Side-chain substitutions in a minibinder directed at a bacterial ferric nitrobindin-like protein

The site on this bacterial ferric nitrobindin-like protein poses a problem of mixed chemistry. It is formed mostly by β-strands, on which glycine, alanine and aliphatic residues lie among charged and amide side chains. A binder must cover the nonpolar surface without stripping water from polar groups that it cannot pair. All structures and binding effects described here are predicted by computation, and none has been measured experimentally.

Target sequence: MSENSTPNNPVVPGAGADGPSLSDSASISGSDAVNLAAEQSKSTAHRNIPGLGDLPIPDDTANLREGPNLHDGLLALLPLVGVWRGEGQADTAEDGQYAFGQQITFAHDGENYLSFESRMWKLDEEGNPTGVDQRESGFWRINLKDEIEFVCTHAGGVVEIYYGQPLNERAWQLESASTMVTATGPSTLGPGKRLYGLLPTNELGWVDERLVGDALKPRMSAQLTRVIG

Starting binder sequence: DDDDDDSPAGRRYRRIARRQIKWALDWLEYLRDETDDEDLVERMIEALEEALDDDDDFPETARWVLDEIDDYGDDNPFFRFVKLLLRFVR

In silico complex, binder last:
């Protein structure tokens, strides 16, 4: 489990190379951790969220070589499966122009839907992460006519439904059918379009346009590199 | 005029423009091999690369590329990607 992924990702180890080594440098609740670490098979070394274990319900995978086969109904979405990380730019009514980092995960559990998660963080002018930005979670669905349905929520108080279709083997277009905002959410976010594209070099790009007045205007764009899958 | 580019906002706009242009170049390099008018795409690439090398003329060059894509009229969605990336260039 600890093999294959390099620690070059900014995944903060719960206890770096000096983790369970010695004594007092990581003194919070150290005695409780000793027995648990010794008995675990490394399947969940740093995570406190348990997997599904021996249930007849597989965990998600973003690696097509691992876990269940991708459902045949999802073949048009297959190139998206993976973990993608990179950077983007935003131009929003609330915050103006800023740079962000992003990780997108497209994963599956063998069923006829594709899970989607996006984590974003703001970047300073040197490109260093400075804090949390937006977060999305949802599912892409597709029918036998290649009509895509994307349902998602944003942590900032937005719920959206998109419809769309693959444009070719490397491009997917979505249009919002509904964008709903909670009472404390961003009051100015309108409906929009998204375009996702994949270069042969394993780079995923996406752009978001939103209606402002009577015109669609670019709101976000990003370009990401595959890190898993 | 370059004098406005020395403000904090101007420096931010220049960094954004450079990044968007570099990404647009990635898509244009792929498009060059996929389109009937490779010479047109090559001219777009050369114009954007020259703007990066000179660190100047970003909005004018981006607008020219946008207009050329519209005049060309190819259906490949990656031309739409290029246009959307370049619309961030102020």
């Amino acid at each position: 489990m600890s093999e294959n992924s390099t620690p070059n990702n900014p995944v903060v180890p719960g206890a770096g190379a000096d983790g369970p080594s010695l004594s007092d440098s990581a003194s919070i609740s150290g005695s409780d951790a000793v027995n648990l670490a010794a008995e675990q098979s490394k399947s969940t070394a740093h995570r406190n969220i348990p997997g599904l274990g021996d249930l007849p319900i597989p965990d998600d995978t973003a690696n097509l070589r691992e876990g269940p086969n991708l459902h045949d109904g999802l073949l048009a979405l297959l190139p998206l499966v993976g973990v993608w990380r990179g950077e983007g730019q935003a131009d929003t009514a609330e915050d103006g122009q800023y740079a962000f980092g992003q990780q997108i995960t497209f994963a599956h559990d063998g069923e006829n839907y594709l899970s989607f998660e996006s984590r974003m963080w703001k970047l300073d002018e040197e490109g260093n992460p400075t804090g949390v930005d937006q977060r999305e979670s949802g599912f892409w669905r597709i029918n036998l006519k290649d009509e895509i349905e994307f349902v998602c929520t944003h942590a900032g108080g937005v719920v959206e439904i998109y419809y769309g279709q693959p444009l070719n083997e490397r491009a997917w277009q979505l249009e919002s059918a509904s964008t709903m905002v909670t009472a404390t959410g961003p009051s100015t976010l309108g409906p929009g379009k998204r375009l996702y594209g994949l270069l042969p070099t394993n780079e995923l790009g996406w752009v978001d346009e939103r209606l402002v007045g009577d015109a669609l205007k670019p709101r976000m764009s990003a370009q990401l590199t595959r890190v898993i899958g | 005029d370059d004098d406005d580019d020395d403000s904090p906002a101007g420096r931010r706009y220049r960094r954004i423009a450079r990044r968007q242009i570099k990404w647009a170049l990635d898509w244009l390099e792929y498009l060059r091999d996929e389109t009937d008018d490779e010479d047109l795409v090559e001219r777009m690439i050369e114009a954007l690369e020259e703007a990066l090398d000179d660190d100047d003329d970003f909005p004018e060059t981006a607008r020219w590329v946008l207009d050329e894509i519209d005049d060309y009229g190819d259906d490949n969605p990656f031309f739409r990607f290029v246009k959307l990336l370049l619309r961030f260039v102020r």

The 90-residue binder meets the site with helices 2 and 5. Each mutant is compared with the template, the best design so far, which is initially the starting binder. Substitutions always refer to the binder.

The Arg19Tyr/Pro77Leu/Phe81Tyr mutant is predicted to bind far more weakly and is discarded. In the template, Arg19 forms a salt bridge with target Glu87, Pro77 rests against target Leu167 and Ala171, and Phe81 covers target strand residues including Leu195, Gly197 and Val207. The mutant cannot be placed reliably on the target, so there are no new contacts to interpret and no single substitution can be blamed.

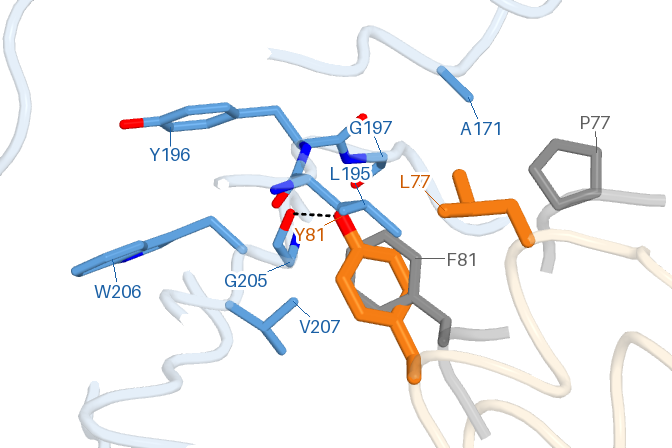
Phe81Tyr and Pro77Leu near target Ala171, Leu195, Gly197 and Val207, with old side chains in gray, new ones in orange and target residues in blue. Each close-up shows one of several predicted models, with close polar atoms joined by dashes; a bond that most other predictions lack is treated as absent in the text.

With Ile16Arg, predicted affinity increases, and this mutant becomes the template. Ile16, on helix 2, touches target Gln89 and Gln97, whereas the arginine is seen only against Gln97. A long side chain with a polar tip may suit these amides better than a branched hydrocarbon, although the contacts alone do not explain the gain.

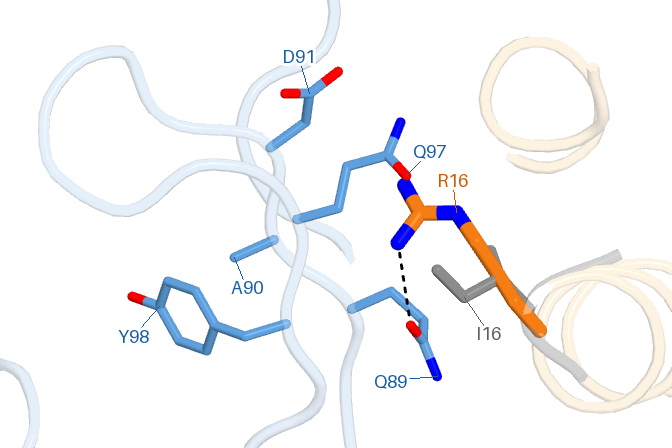
Ile16Arg with target Gln89, Gln97 and Tyr98.

Arg19Pro/Gln20Thr/Tyr30Leu leaves predicted affinity essentially unchanged and is not retained. Proline gives up the salt bridge to target Glu87, and threonine hydrogen-bonds to target Gln89 where glutamine reached Ser221. Leu30 lies against target Leu199 and Pro200 as tyrosine did, suggesting that this patch does not require an aromatic ring.

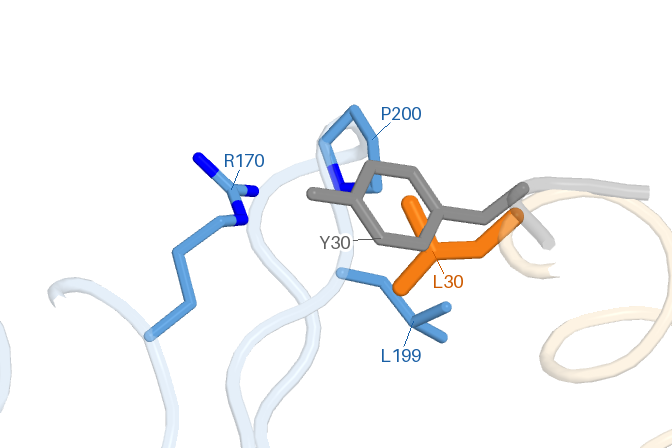
Tyr30Leu with target Arg170, Leu199 and Pro200.

Phe88Asn also makes little difference to predicted binding, and the template stands. On helix 5, the phenylalanine spans target Gln89, Ala90 and Pro218 through Ser221, while asparagine only grazes Pro218. The ring's broad contact therefore appears to bring little net benefit.

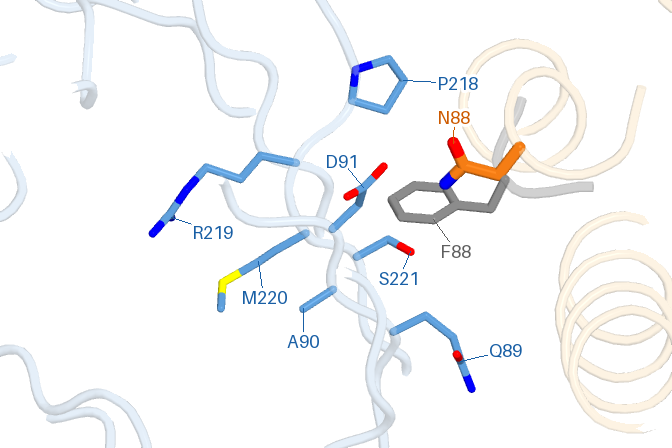
Phe88Asn with target Gln89, Ala90 and Pro218 through Ser221.

Trp23Gln causes a large predicted loss and is rejected. The indole on helix 2 lies across target Glu87, Gly88, Gln89, Ala222 and Gln223, of which glutamine reaches only Gln223. Binder Gln20 also loses its hydrogen bond to target Ser221. Because glycine has no side chain, it leaves room for a flat ring to settle against the strand, and glutamine is probably too small and polar to fill that space.

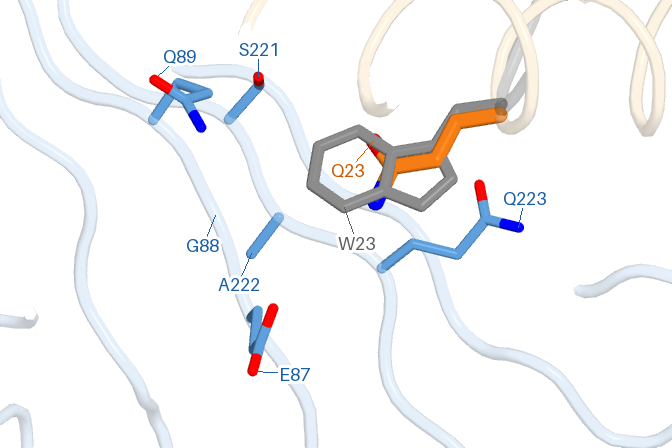
Trp23Gln with target Glu87, Gly88, Gln89 and Gln223.

The Ala9Glu/Tyr30Phe/Phe88Met mutant is predicted to bind more tightly and becomes the template. Position 9 has no persistent target contact with either residue. Phe30 keeps target Leu199 and Pro200 covered without the hydroxyl, and the flexible Met88 occupies a smaller, largely nonpolar patch of target Ala90, Pro218 and Met220. Binder Arg16 also gains hydrogen bonds to target Gln89 and the backbone of Ala90 and Tyr98. These may contribute, but the gain belongs to the combination.

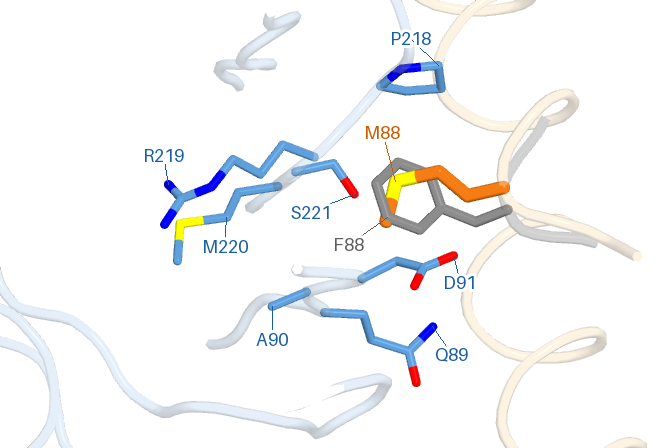
Phe88Met with target Ala90, Pro218 and Met220.

For Arg12Lys/Gln20Thr/Phe81Tyr, predicted affinity is about the same, so the template is kept. Lys12 still touches target Glu125 but lacks arginine's salt bridge, and Thr20 hydrogen-bonds to target Gln89 but no longer to Ser221. The Tyr81 hydroxyl finds the backbone of target Trp206 and Ala222, while binder Arg16 loses its recently gained hydrogen bonds, so the changes may cancel. Tyrosine can evidently be accommodated at 81, making it an unlikely sole cause of the earlier loss with Arg19Tyr/Pro77Leu/Phe81Tyr.

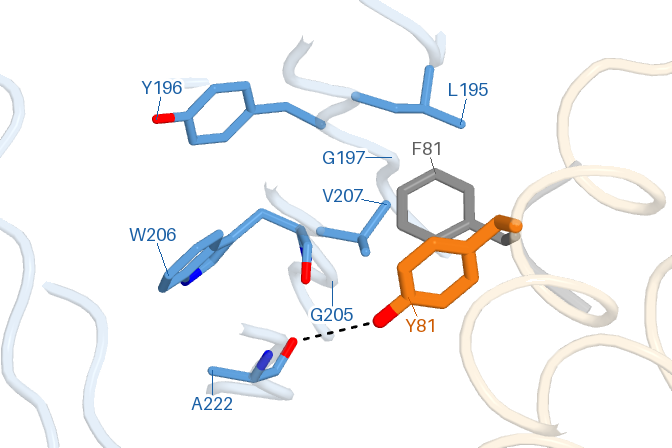
Phe81Tyr with target Leu195, Trp206, Val207 and Ala222.

Glu46Asp/Leu66Ile/Phe81Leu gives a predicted gain, and all three substitutions enter the template. Positions 46 and 66, on helices 3 and 4, make no lasting contact with the target. Leu81 touches only target Leu195 and Val207, a smaller footprint than that of phenylalanine, but binder Phe78 now reaches target Gly197 and binder Leu85 reaches Val207. The smaller side chain may let helix 5 settle more evenly, though effects within the binder's own fold cannot be excluded.

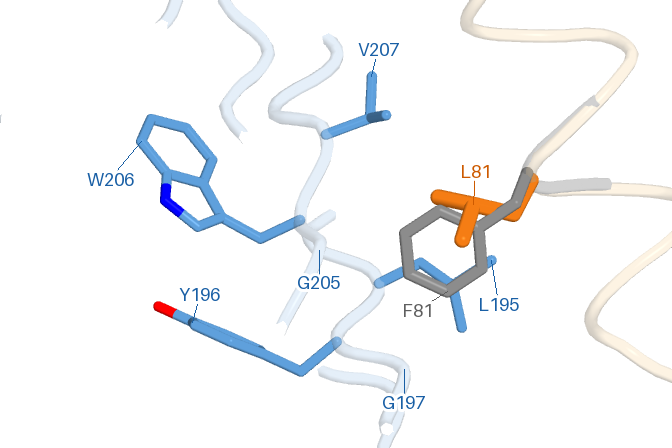
Phe81Leu with target Leu195, Gly197 and Val207.

Trp27Phe/Asp37Asn/Arg87Lys is neutral for predicted binding and is not adopted. On helix 2, Phe27 preserves tryptophan's contact with target Gly197, Leu199 and Gly205, but loses Leu198 and the hydrogen bond to Gln223. Lys87 stays against target Pro218 without arginine's hydrogen bond to the Leu216 backbone, and loop position 37 does not engage the target. Neither lost hydrogen bond seems essential.

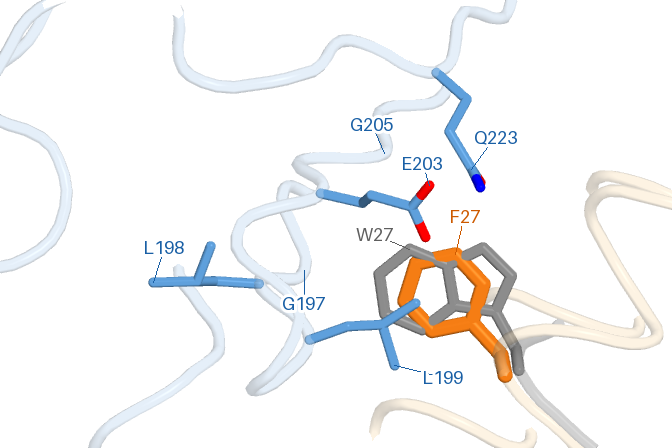
Trp27Phe with target Gly197, Leu199, Gly205 and Gln223.

Asp26Ser produces no clear change in predicted affinity, and aspartate stays. Serine keeps the hydrogen bond to target Gln223 and removes a negative charge close to target Glu203. The lack of benefit suggests that this repulsion is mild, perhaps because water screens it.

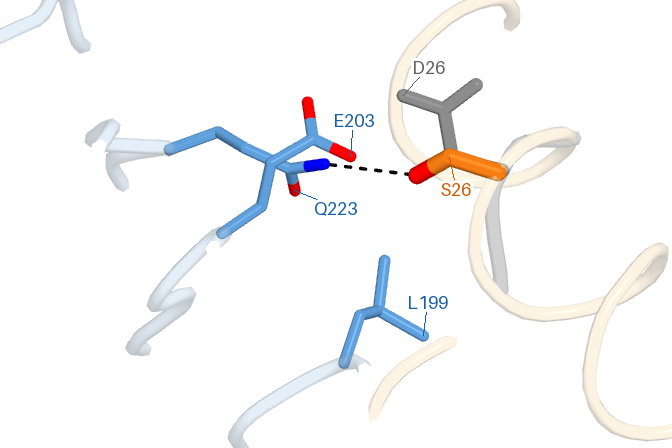
Asp26Ser with target Glu203 and Gln223.

The Arg19Pro/Trp27Phe/Arg87Lys mutant is predicted to bind about as tightly as the template, which remains in place. Phe27 and Lys87 repeat their earlier contacts, while Pro19 merely brushes target Gln89 and again forfeits the salt bridge to Glu87. That bridge appears dispensable, although proline, which cannot donate a backbone hydrogen bond, remains a risky residue within a helix.

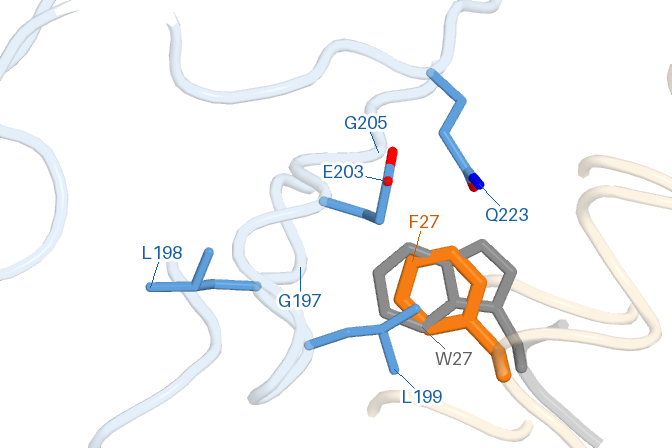
Trp27Phe with target Gly197, Leu198, Leu199 and Gly205.

Predicted affinity decreases sharply with Phe30Asn/Arg80His/Met88Lys, which is discarded. Asn30 places an amide against the nonpolar target Leu199 and Pro200. On helix 5, His80 keeps only a hydrogen bond to target Glu209, whereas arginine forms a salt bridge there, hydrogen-bonds to Gln173 and touches Leu195. Lys88 gains a salt bridge to target Asp91 but leaves Ala90 and Met220. The new ion pair evidently does not make up for the rest, and the cost cannot be divided among the substitutions.

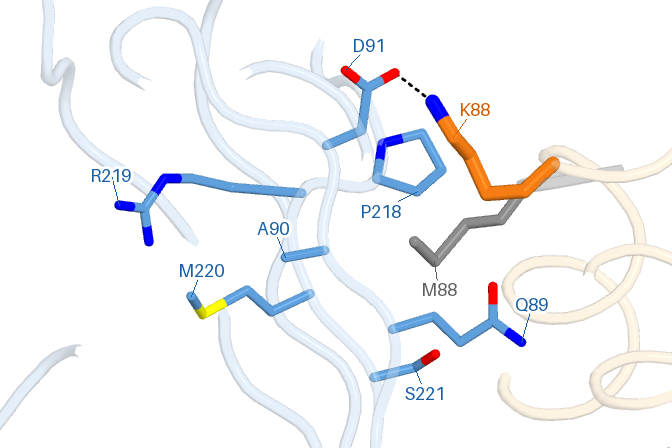
Met88Lys with target Ala90, Asp91, Pro218 and Met220.

A large predicted loss also follows Trp23Pro/Phe30Asn/Pro77Glu, and the template is unchanged. Pro23 abandons target Glu87, Gly88 and Gln89 and scarcely reaches Gln223, while Asn30 again faces target Leu199 and Pro200. Glu77 adds a hydrogen bond to target Asn168 but brings a charge beside Leu167 and Ala171. Given the result for Trp23Gln, removal of the indole is probably a major cause, though the other substitutions may add to it.

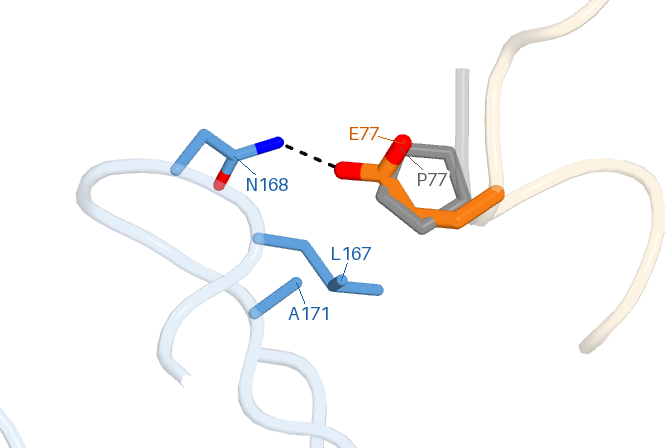
Pro77Glu with target Leu167, Asn168 and Ala171.

Trp27Phe alone brings neither a predicted gain nor a loss, and tryptophan is retained. The phenyl ring again covers target Gly197, Leu199 and Gly205 without bonding to Gln223, and binder Phe78 picks up contact with Leu199. Nonpolar coverage thus seems to matter more here than the indole's hydrogen bond.

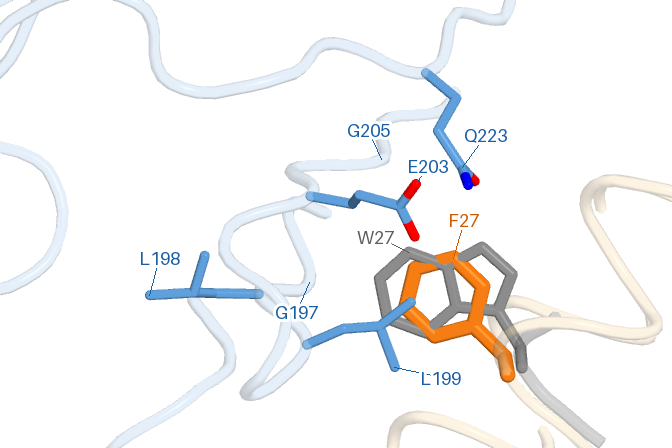
Trp27Phe with target Gly197, Leu199, Gly205 and Gln223.

The Arg19His/Phe30Arg/Leu84Gly mutant is predicted to bind much more weakly and is dropped. His19 exchanges the salt bridge to target Glu87 for a hydrogen bond to Gln89. Arg30 still touches target Leu199 and Pro200 but brings a positive charge close to target Arg170. Leu84 rests on target Val207 and Glu209, whereas glycine makes only glancing contact with Val207 and Pro218 and may loosen helix 5. Since loss of the Glu87 bridge is tolerated elsewhere, positions 30 and 84 are the likelier causes.

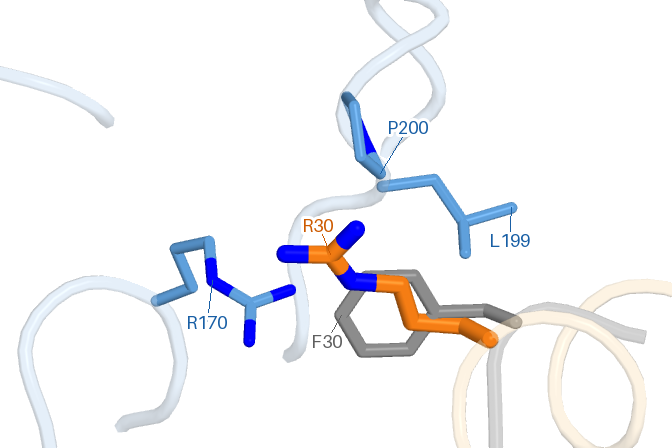
Phe30Arg with target Arg170, Leu199 and Pro200.

Gln20Leu leaves predicted binding level with the template and is not carried forward. Leucine replaces glutamine's hydrogen bonds to target Gln89 and Ser221 with simple contact against Gln89. Together with the Gln20Thr mutants, this suggests that those bonds add little, perhaps because they only repay the cost of displacing water.

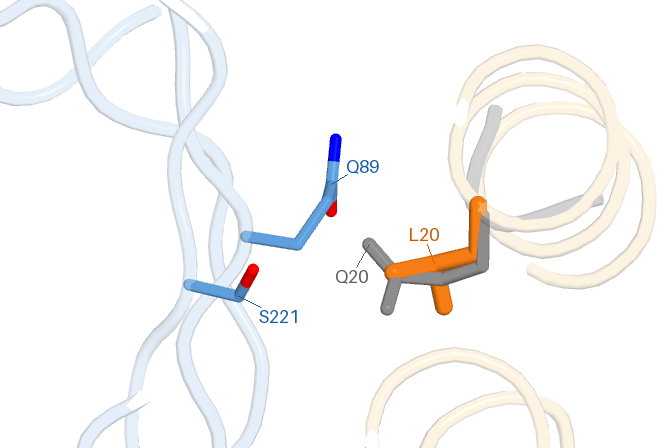
Gln20Leu with target Gln89 and Ser221.

The best design overall carries Ala9Glu/Ile16Arg/Tyr30Phe/Glu46Asp/Leu66Ile/Phe81Leu/Phe88Met. It is predicted to bind far more tightly than the starting binder, and its interface is modelled with confidence.

Final binder sequence: DDDDDDSPEGRRYRRRARRQIKWALDWLEFLRDETDDEDLVERMIDALEEALDDDDDFPETARWVIDEIDDYGDDNPFFRLVKLLLRMVR

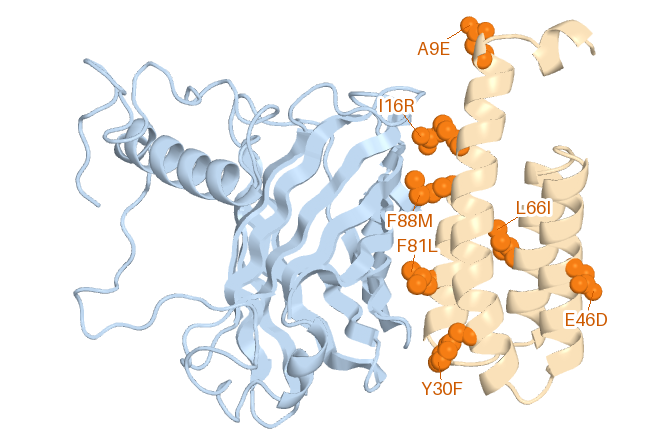
The whole final complex, with the target in pale blue, the binder in pale orange and side chains that differ from the start as orange spheres.

For this target, the predictions favor a nonpolar center with long polar side chains around it. The clearest preferences, each tested singly, are tryptophan at binder position 23, over target Gly88, and arginine rather than isoleucine at 16, beside target Gln89 and Gln97. Position 27 accepts either tryptophan or phenylalanine over target Gly197 and Gly205. Evidence from combined substitutions favors a hydrophobic residue at 30 against target Leu199 and Pro200, leucines at 81 and 84 around target Val207, and arginine at 80 facing target Glu209. Methionine at 88 belongs to the best design, but bulk there appears optional, and positions 19, 20, 26 and 87 tolerate change.

The predictions argue most directly against a smaller or polar replacement for binder Trp23. With less certainty, they disfavor asparagine or arginine at 30, histidine at 80, glycine at 84, lysine at 88 and replacement of Pro77, each seen only alongside other substitutions. A new hydrogen bond or salt bridge is not by itself a sign of higher predicted affinity, particularly when nonpolar contact is given up with it.